# A nanobody against a winged helix-turn-helix domain

The target's only cysteine sits in a β-strand, on a surface of mostly nonpolar side chains bordered by charged loops and the end of a helix. This site, on a winged helix-turn-helix domain-containing protein from Streptosporangiaceae, was the subject of a series of replacements in a nanobody (VHH). All structures and binding outcomes came from computer prediction, and none were measured in the lab.

Target sequence: MREPWPFEKVAAAVIEGIDRGGYEPDEVLPSETEMMEEYGVAKKTVRAAVALLREQGWVCTVPTIGTFVASRDKWPTAS

Starting nanobody: QVQLVESGGGLVQAGGSLRLSCAASGSISSIFVMGWYRQAPGKERELVAAILISSGKTYYADSVKGRFTISRDNAKNTVYLQMNSLKPEDTAVYYCAAYLFGEEDPYWGQGTQVTVSS

Backbone model:
């Protein structure tokens, strides 16, 4: 059995926050720096986690503004 | 594939107003943010204003707050930038952008020139 990569663990933690209602649609996630500090991981690990979340449909990124929780109809669990 | 068609640019005196329009067509159901960027000669392209399509929440650069207003049509496919109290430093090519779910890079319009003369 293989342990998840660090970025997969970060992504899962963010998804848990979304599922519990800690992050709502259109809410801005913590900055890269804040996530690095919160999870104790390197910047590239945060970026990989965000990339995974974006590919799965949990979040959207707009440079200069931030990364947002996507509308519920876009989430992987929506159907 | 999304097509963005900009209009409304031109030459205006300082203190004047212009209204830019951006109509989106194509696979528009995936658009989550539309916005306006501008690029002056010798400068990097910068965000001017953005609007989240689902909530209508807006964001503005500090340099334009209180002067510019982004809005969208109830039909959801067109955004506007109302530019008031224009200054010579607002002179730039203004680009419409649309960020799509699942894509890292936005779609861009061809740009419209705004020139503010003193």
């Amino acid at each position: 059995m293989r342990e998840p990569w660090p970025f997969e663990k970060v992504a899962a933690a963010v998804i848990e926050g979304i599922d519990r209602g800690g992050y709502e649609p259109d809410e801005v996630l913590p900055s890269e720096t804040e996530m690095m500090e919160e999870y104790g991981v390197a910047k590239k690990t945060v970026r990989a986690a965000v990339a995974l979340l974006r590919e799965q449909g949990w979040v959207c990124t707009v440079p200069t503004i931030g990364t947002f929780v996507a509308s519920r109809d876009k989430w992987p669990t929506a159907s | 594939q999304v097509q963005l068609v900009e209009s409304g640019g031109g030459l205006v005196q300082a203190g004047g107003s212009l209204r830019l329009s951006c109509a989106a067509s194509g696979s528009i159901s995936s658009i989550f943010v539309m916005g306006w960027y501008r690029q002056a000669p010798g400068k990097e392209r910068e965000l001017v204003a953005a609007i989240l399509i689902s909530s209508g929440k807006t964001y503005y650069a500090d340099s334009v707050k209180g002067r510019f207003t982004i809005s969208r049509d109830n039909a959801k496919n067109t955004v506007y930038l109302q530019m008031n109290s224009l200054k010579p430093e607002d002179t730039a090519v203004y680009y419409c952008a649309a960020y799509l779910f699942g894509e890292e890079d936005p779609y861009w319009g061809q740009g419209t020139q705004v020139t503010v003369s003193s």

Numbering runs sequentially along each chain and follows no antibody scheme. At the start, the binder's CDR1 lay against target C60 and V62, its CDR2 faced D26, I65 and F68, and its CDR3 stretched from P63 to G57 and K74. Each round was built on the current lead, the best design up to that point, and compared with it.

## The central strand and its edges

With Y99->W in the binder's CDR3, the complex was predicted to form about as readily as before. The tyrosine had rested on target V62 and P63, a nonpolar surface suited to an aromatic ring. The tryptophan variant could not be placed reliably, so its contacts offered no explanation, and the starting design remained the lead.

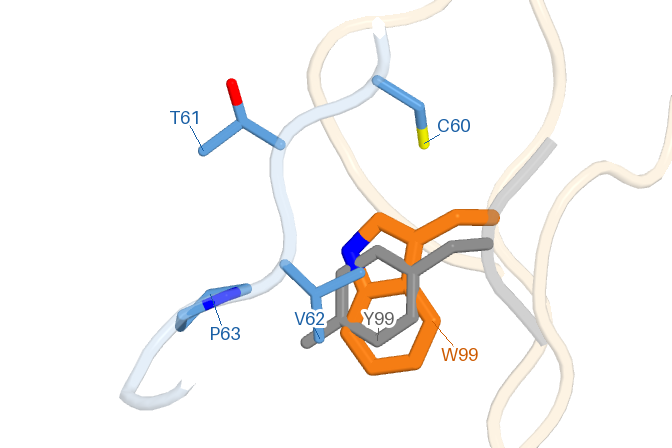
Y99->W near target C60, T61, V62 and P63, with the old side chain gray, the new one orange and target residues blue. In every panel, a dashed line is a polar contact in that particular model; a bond that most other predictions lack is treated as absent in the text.

The F32->I + S55->W variant had a looser predicted grip and was set aside. Binder F32 in CDR1 had covered target C60 and V62, while S55 in CDR2 had hydrogen-bonded to target D26. With the new pose uncertain and two replacements made together, neither could be blamed.

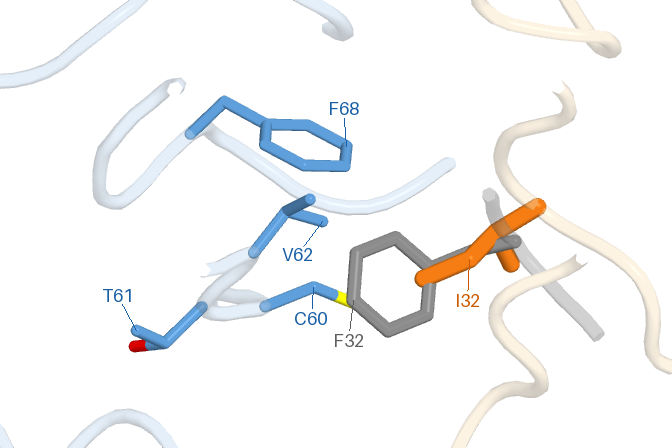
F32->I beside target C60, T61, V62 and F68.

E104->D, in CDR3, was computed to be binding-neutral and was not kept. The glutamate had only grazed R54 on the target's helix, and the shorter aspartate made no lasting contact. There was apparently little to lose.

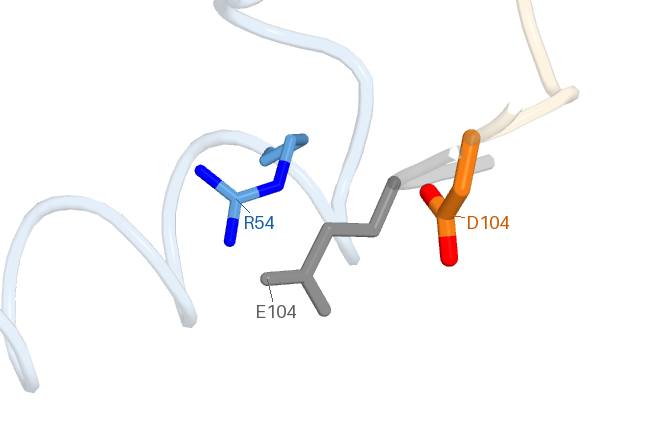
E104->D near target R54.

F32->M + F101->I likely bound better, according to the prediction, and became the current lead. Binder M32 kept target C60, gave up V62 and reached D26, F68, V69 and A70. In CDR3, I101 kept target G57 and K74 but traded C60 for A70, and binder E104 settled against target R54. A flexible methionine and a compact isoleucine may have fitted this uneven surface better than two rigid rings, though their contributions could not be separated.

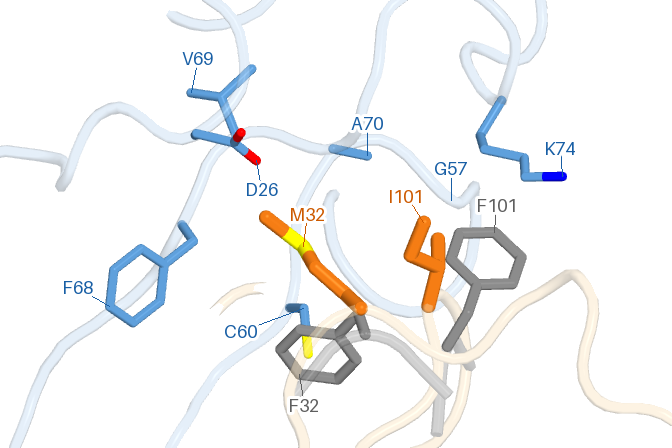
F32->M + F101->I among target D26, G57, C60, F68, V69, A70 and K74.

## The acidic loop and the end of the helix

After S55->R, the complex was expected to form less readily, so the lead kept its serine. That CDR2 residue now only brushed target D26. Arginine lay against the aspartate but made no salt bridge, a reminder that neighbouring opposite charges do not always pair. Confining a long, charged side chain may have cost more than the contact returned.

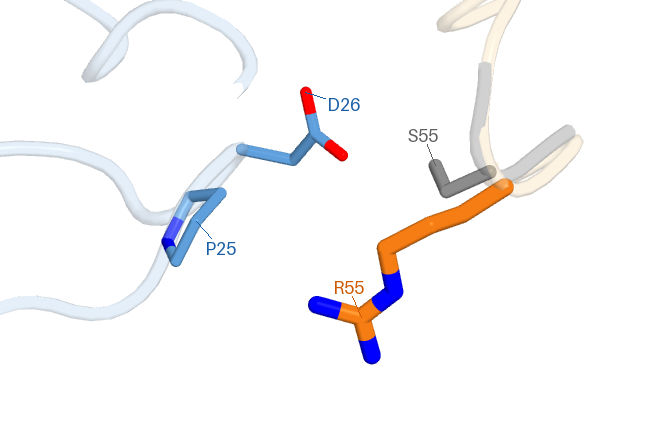
S55->R beside target P25 and D26.

The modelled grip of L100->K was no tighter or looser, and the lead stood. Both side chains at this CDR3 position made only glancing contact with target C60, which probably explained why such different chemistry mattered so little.

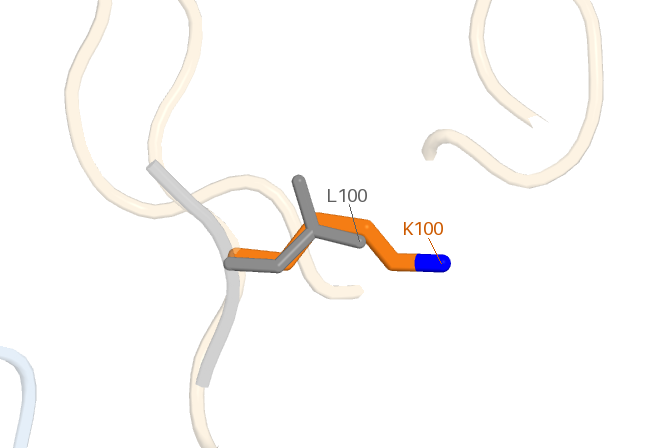
L100->K, with no target residue close enough to be drawn.

G102->R was a predicted gain for binding and was carried forward. With no side chain, this CDR3 glycine had merely skimmed target R54 and V59. Arginine extended over E55, Q56 and G57, where the target's helix ends. Such helix ends expose backbone carbonyls that suit a positively charged hydrogen-bond donor. Elsewhere, binder M32 gained target K74 and lost F68 and V69, while binder I101 lost A70.

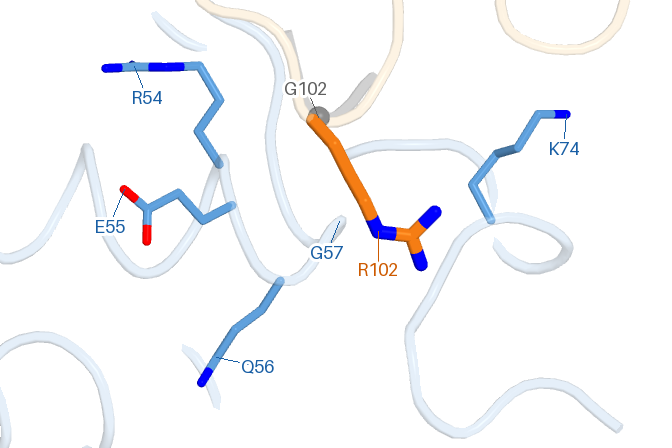
G102->R with target R54, E55, Q56, G57 and K74.

S55->I was modelled as likely to outperform the current lead, and replaced it. The serine, which in that lead again hydrogen-bonded to target D26, gave way to an isoleucine nestled against the same residue. Binder I101 also picked up target V59 and A70. Since arginine had fared worse here, a compact nonpolar side chain may have seated the loop better, with part of the benefit arising in CDR3.

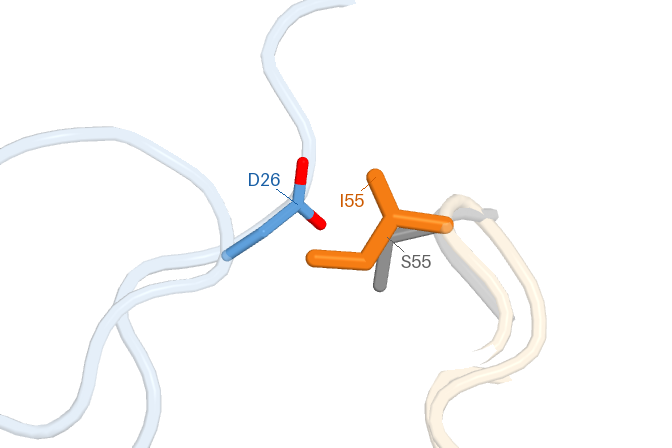
S55->I beside target D26.

With S54->R + R102->K, the complex was predicted to form less readily, and both were dropped. Binder S54 had hydrogen-bonded to target D26 and S71, whereas arginine made a salt bridge to D26 alone. Binder R102 had by now formed hydrogen bonds to the backbone of target E55 and Q56. Lysine lost these, though it still touched Q56 and G57. Binder M32 also slid from target S71 and K74 to F68 and V69, and binder V33 lost F68. Either replacement could have been responsible.

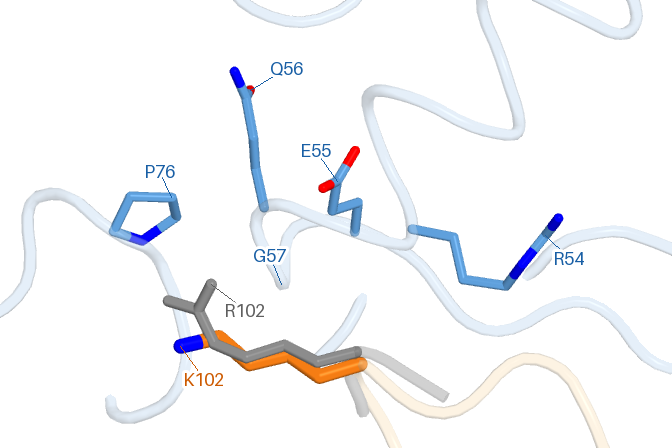
R102->K near target R54, E55, Q56, G57 and P76.

## The nonpolar patch and its polar rim

The computed grip of I101->Y + E104->Y was far looser, leaving the lead unchanged. Binder I101 had fitted among target G57, V59, A70 and K74. Tyrosine hydrogen-bonded to the K74 backbone but gave up V59 and A70, while binder Y104 lay against target R54 as the glutamate had. Binder M32 lost target S71 and K74, and binder S54 lost its bond to S71. These contacts cast suspicion on position 101, but the pair alone could not establish that.

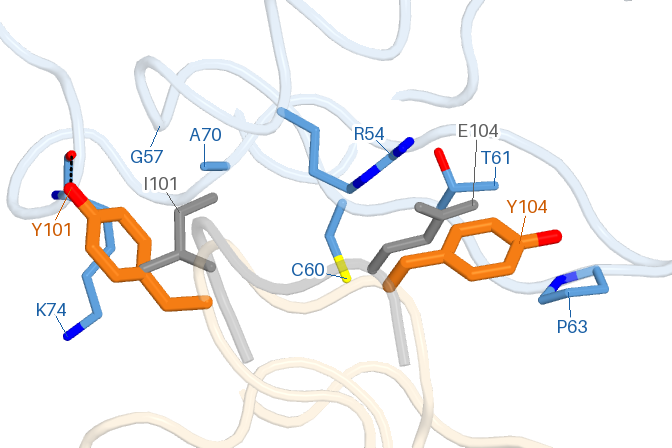
I101->Y + E104->Y with target R54, G57, C60, T61, P63, A70 and K74.

L52->I + S54->L, both in CDR2, was a large predicted loss and was discarded. Isoleucine preserved the leucine's contacts with target D26 and F68. Binder L54 touched target S71 but, lacking a hydroxyl, could not replace the serine's hydrogen bonds. Binder I101 also came away from target V59 and A70. The missing bonds were a plausible cause, although neither replacement was tried alone.

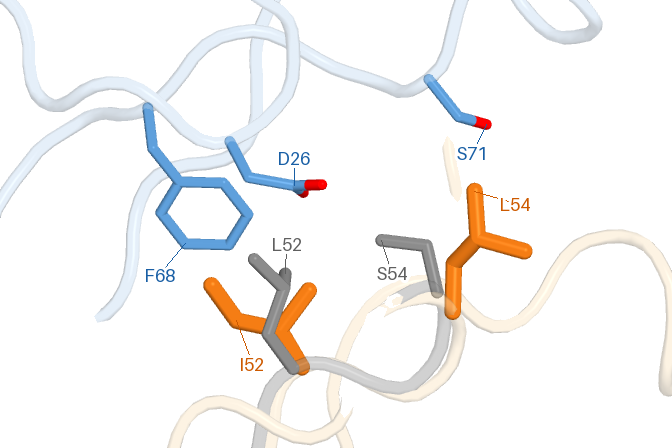
L52->I + S54->L beside target D26, F68 and S71.

E104->R was expected to bind about as well as the current lead, which stayed in place. Both side chains rested against target R54. Indifference to a charge reversal, like the earlier indifference to aspartate, suggested that this contact supplied little electrostatic attraction.

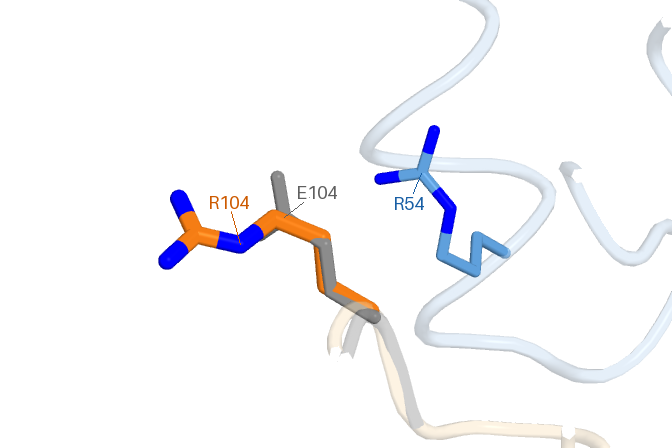
E104->R next to target R54.

With R102->S, the modelled complex formed less readily, so arginine stayed. Serine only grazed the target around R54 to G57 and V59, and the hydrogen bonds to the E55 and Q56 backbone disappeared. Like the original glycine, it was probably too short to engage the helix end.

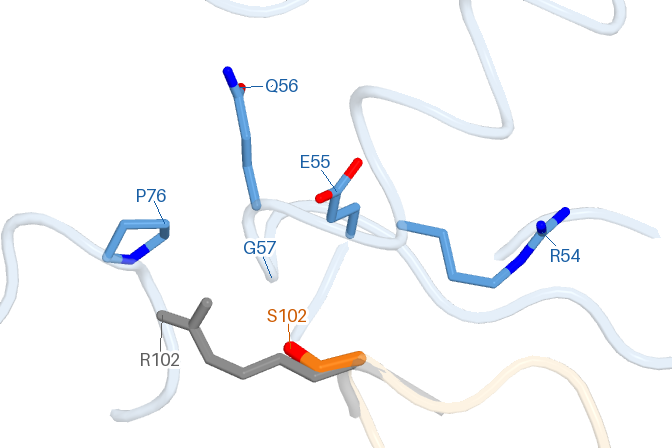
R102->S near target R54, E55, Q56, G57 and P76.

The K57->R variant's predicted grip was essentially unchanged, and it was not adopted. This CDR2 lysine had scarcely met target E27, and arginine formed a salt bridge with it. An ion pair at the edge of an interface competes with water, which may be why it brought no clear benefit.

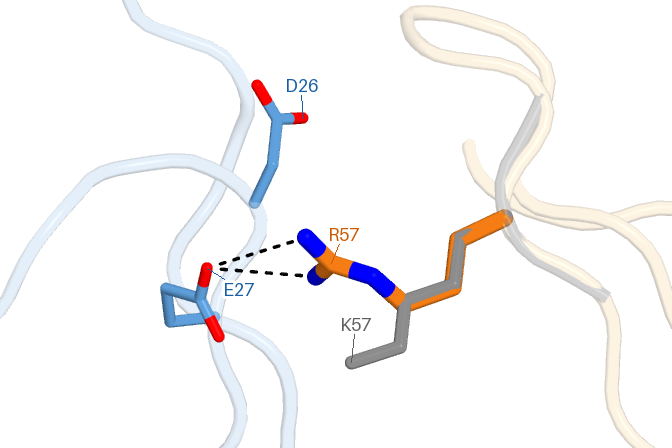
K57->R beside target D26 and E27.

R102->E was a computed loss for binding and was rejected. Glutamate retained only the contact with target G57. It could not donate arginine's hydrogen bonds to the E55 and Q56 backbone, and its negative charge probably suited the helix end poorly. Length alone was evidently not enough.

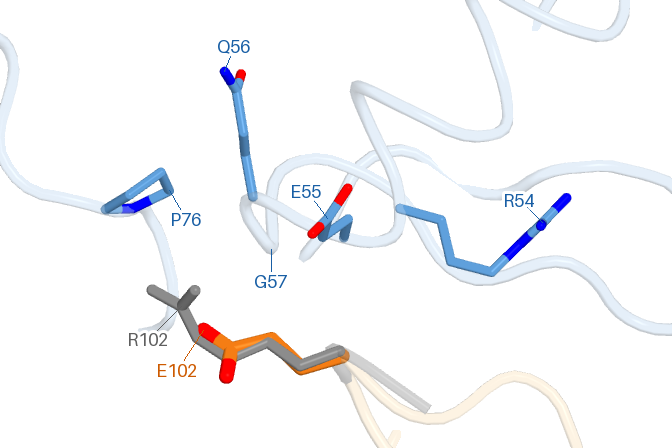
R102->E near target R54, E55, Q56, G57 and P76.

## The strands and the loop beyond them

I101->Y on its own was predicted to bind far worse, and the lead held. Of the isoleucine's partners, target G57, V59, A70 and K74, tyrosine kept only K74. Binder M32 again lost target S71 and K74, and binder S54 its bond to S71. This replacement was therefore enough to produce a large drop without E104->Y. The bulky ring probably fitted badly and displaced the neighbouring loops.

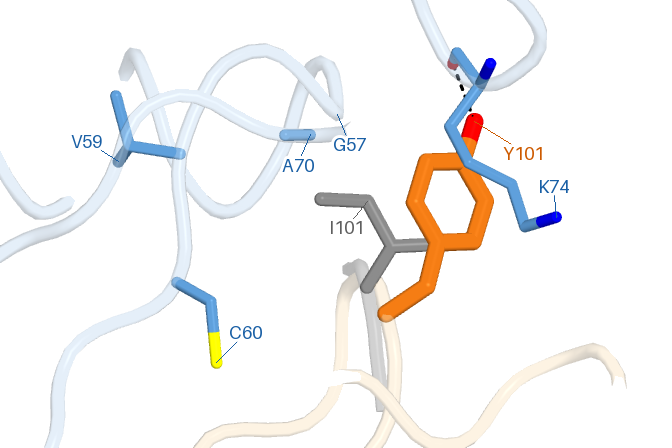
I101->Y among target G57, V59, C60, A70 and K74.

With S30->N + Y99->E, the complex was expected to form far less readily, and neither was retained. Binder S30 in CDR1 had been marginally in touch with target K74, while Y99 had covered target V62 and P63. A carboxylate would be a poor match for that nonpolar surface, but no dependable pose emerged and the cause remained open.

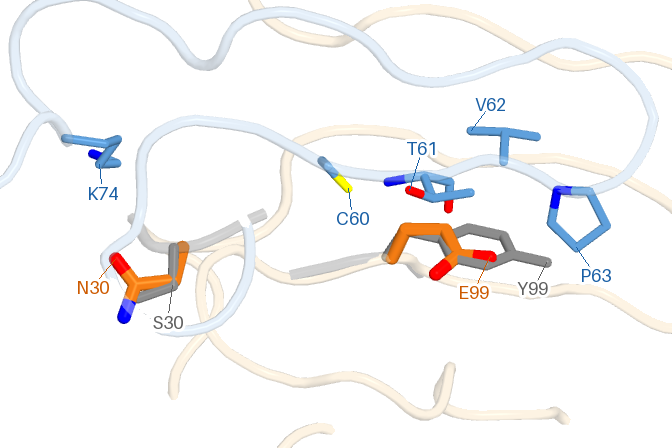
S30->N + Y99->E near target C60, T61, V62, P63 and K74.

S54->Q + I101->D had a much looser modelled grip and was abandoned. Glutamine lost the serine's hydrogen bonds and only skimmed target S71 and D73. Aspartate kept target K74 but left G57, V59 and A70. Binder R102 gained a bond to the target's K74 backbone, but binder M32 lost S71 and K74, and binder V33 lost F68. Both the lost bonds and a charge facing a nonpolar patch may have contributed.

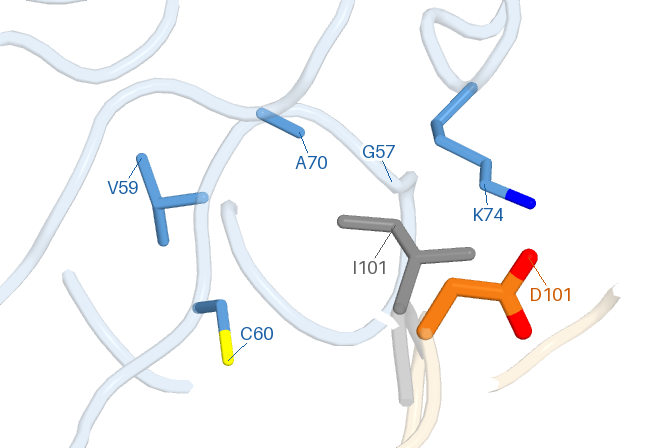
I101->D near target G57, V59, C60, A70 and K74.

Y59->L + I101->L was a large predicted loss, so the lead was again unchanged. In CDR2, binder Y59 had spanned target I65 and F68, but leucine reached only I65. Binder L101 kept target G57 and K74 and missed V59 and A70. Binder M32 and S54 lost target S71, and binder V33 lost F68. Shape seemed to matter even among nonpolar side chains, though the blame could not be divided.

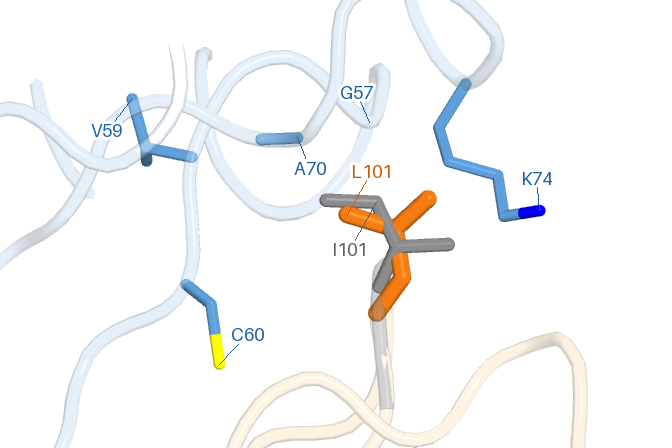
I101->L near target G57, V59, C60, A70 and K74.

## The whole interface

The best design carried F32->M + S55->I + F101->I + G102->R. It was predicted to bind far better than the starting nanobody, and its interface was modelled with confidence.

Final nanobody: QVQLVESGGGLVQAGGSLRLSCAASGSISSIMVMGWYRQAPGKERELVAAILISIGKTYYADSVKGRFTISRDNAKNTVYLQMNSLKPEDTAVYYCAAYLIREEDPYWGQGTQVTVSS

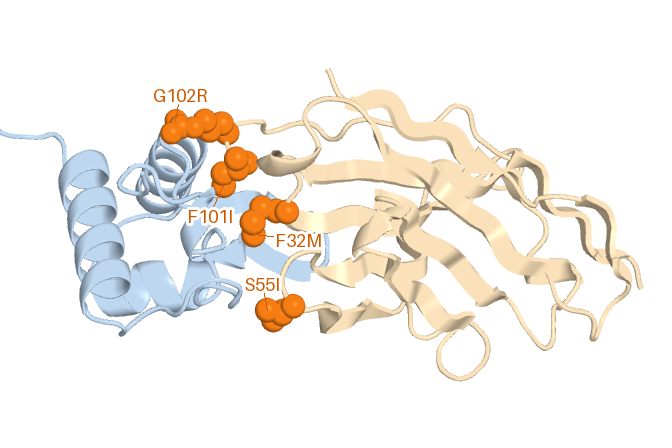
The final complex, with the target pale blue, the binder pale orange and side chains that differ from the start shown as orange spheres.

The predictions favored a nonpolar centre with well-placed hydrogen bonds at its edges. Binder position 101 did best with a compact, branched isoleucine against target G57, V59, A70 and K74, alongside a flexible methionine at binder 32 over target C60. Binder 102 did best with arginine, long enough to donate hydrogen bonds to the backbone of target E55 and Q56. At target D26, the favored pairing was isoleucine at binder 55 and a small serine at binder 54 that also bonded to target S71.

The remaining nonpolar contacts came from binder V33, L47, L52, Y59 and Y99, spread over target V62, P63, I65 and F68, although their individual importance was not established. Binder positions 57, 100 and 104 tolerated the single replacements tried, with no predicted gain.

The predictions argued against tyrosine at binder 101, arginine at 55, and short or acidic side chains at 102. Larger residues at 54, and aspartate or leucine at 101, also looked unpromising, but were tried only in pairs. A new salt bridge was not enough to improve predicted binding, and the largest setbacks with a reliable pose all involved pulling binder 101 away from target V59 and A70.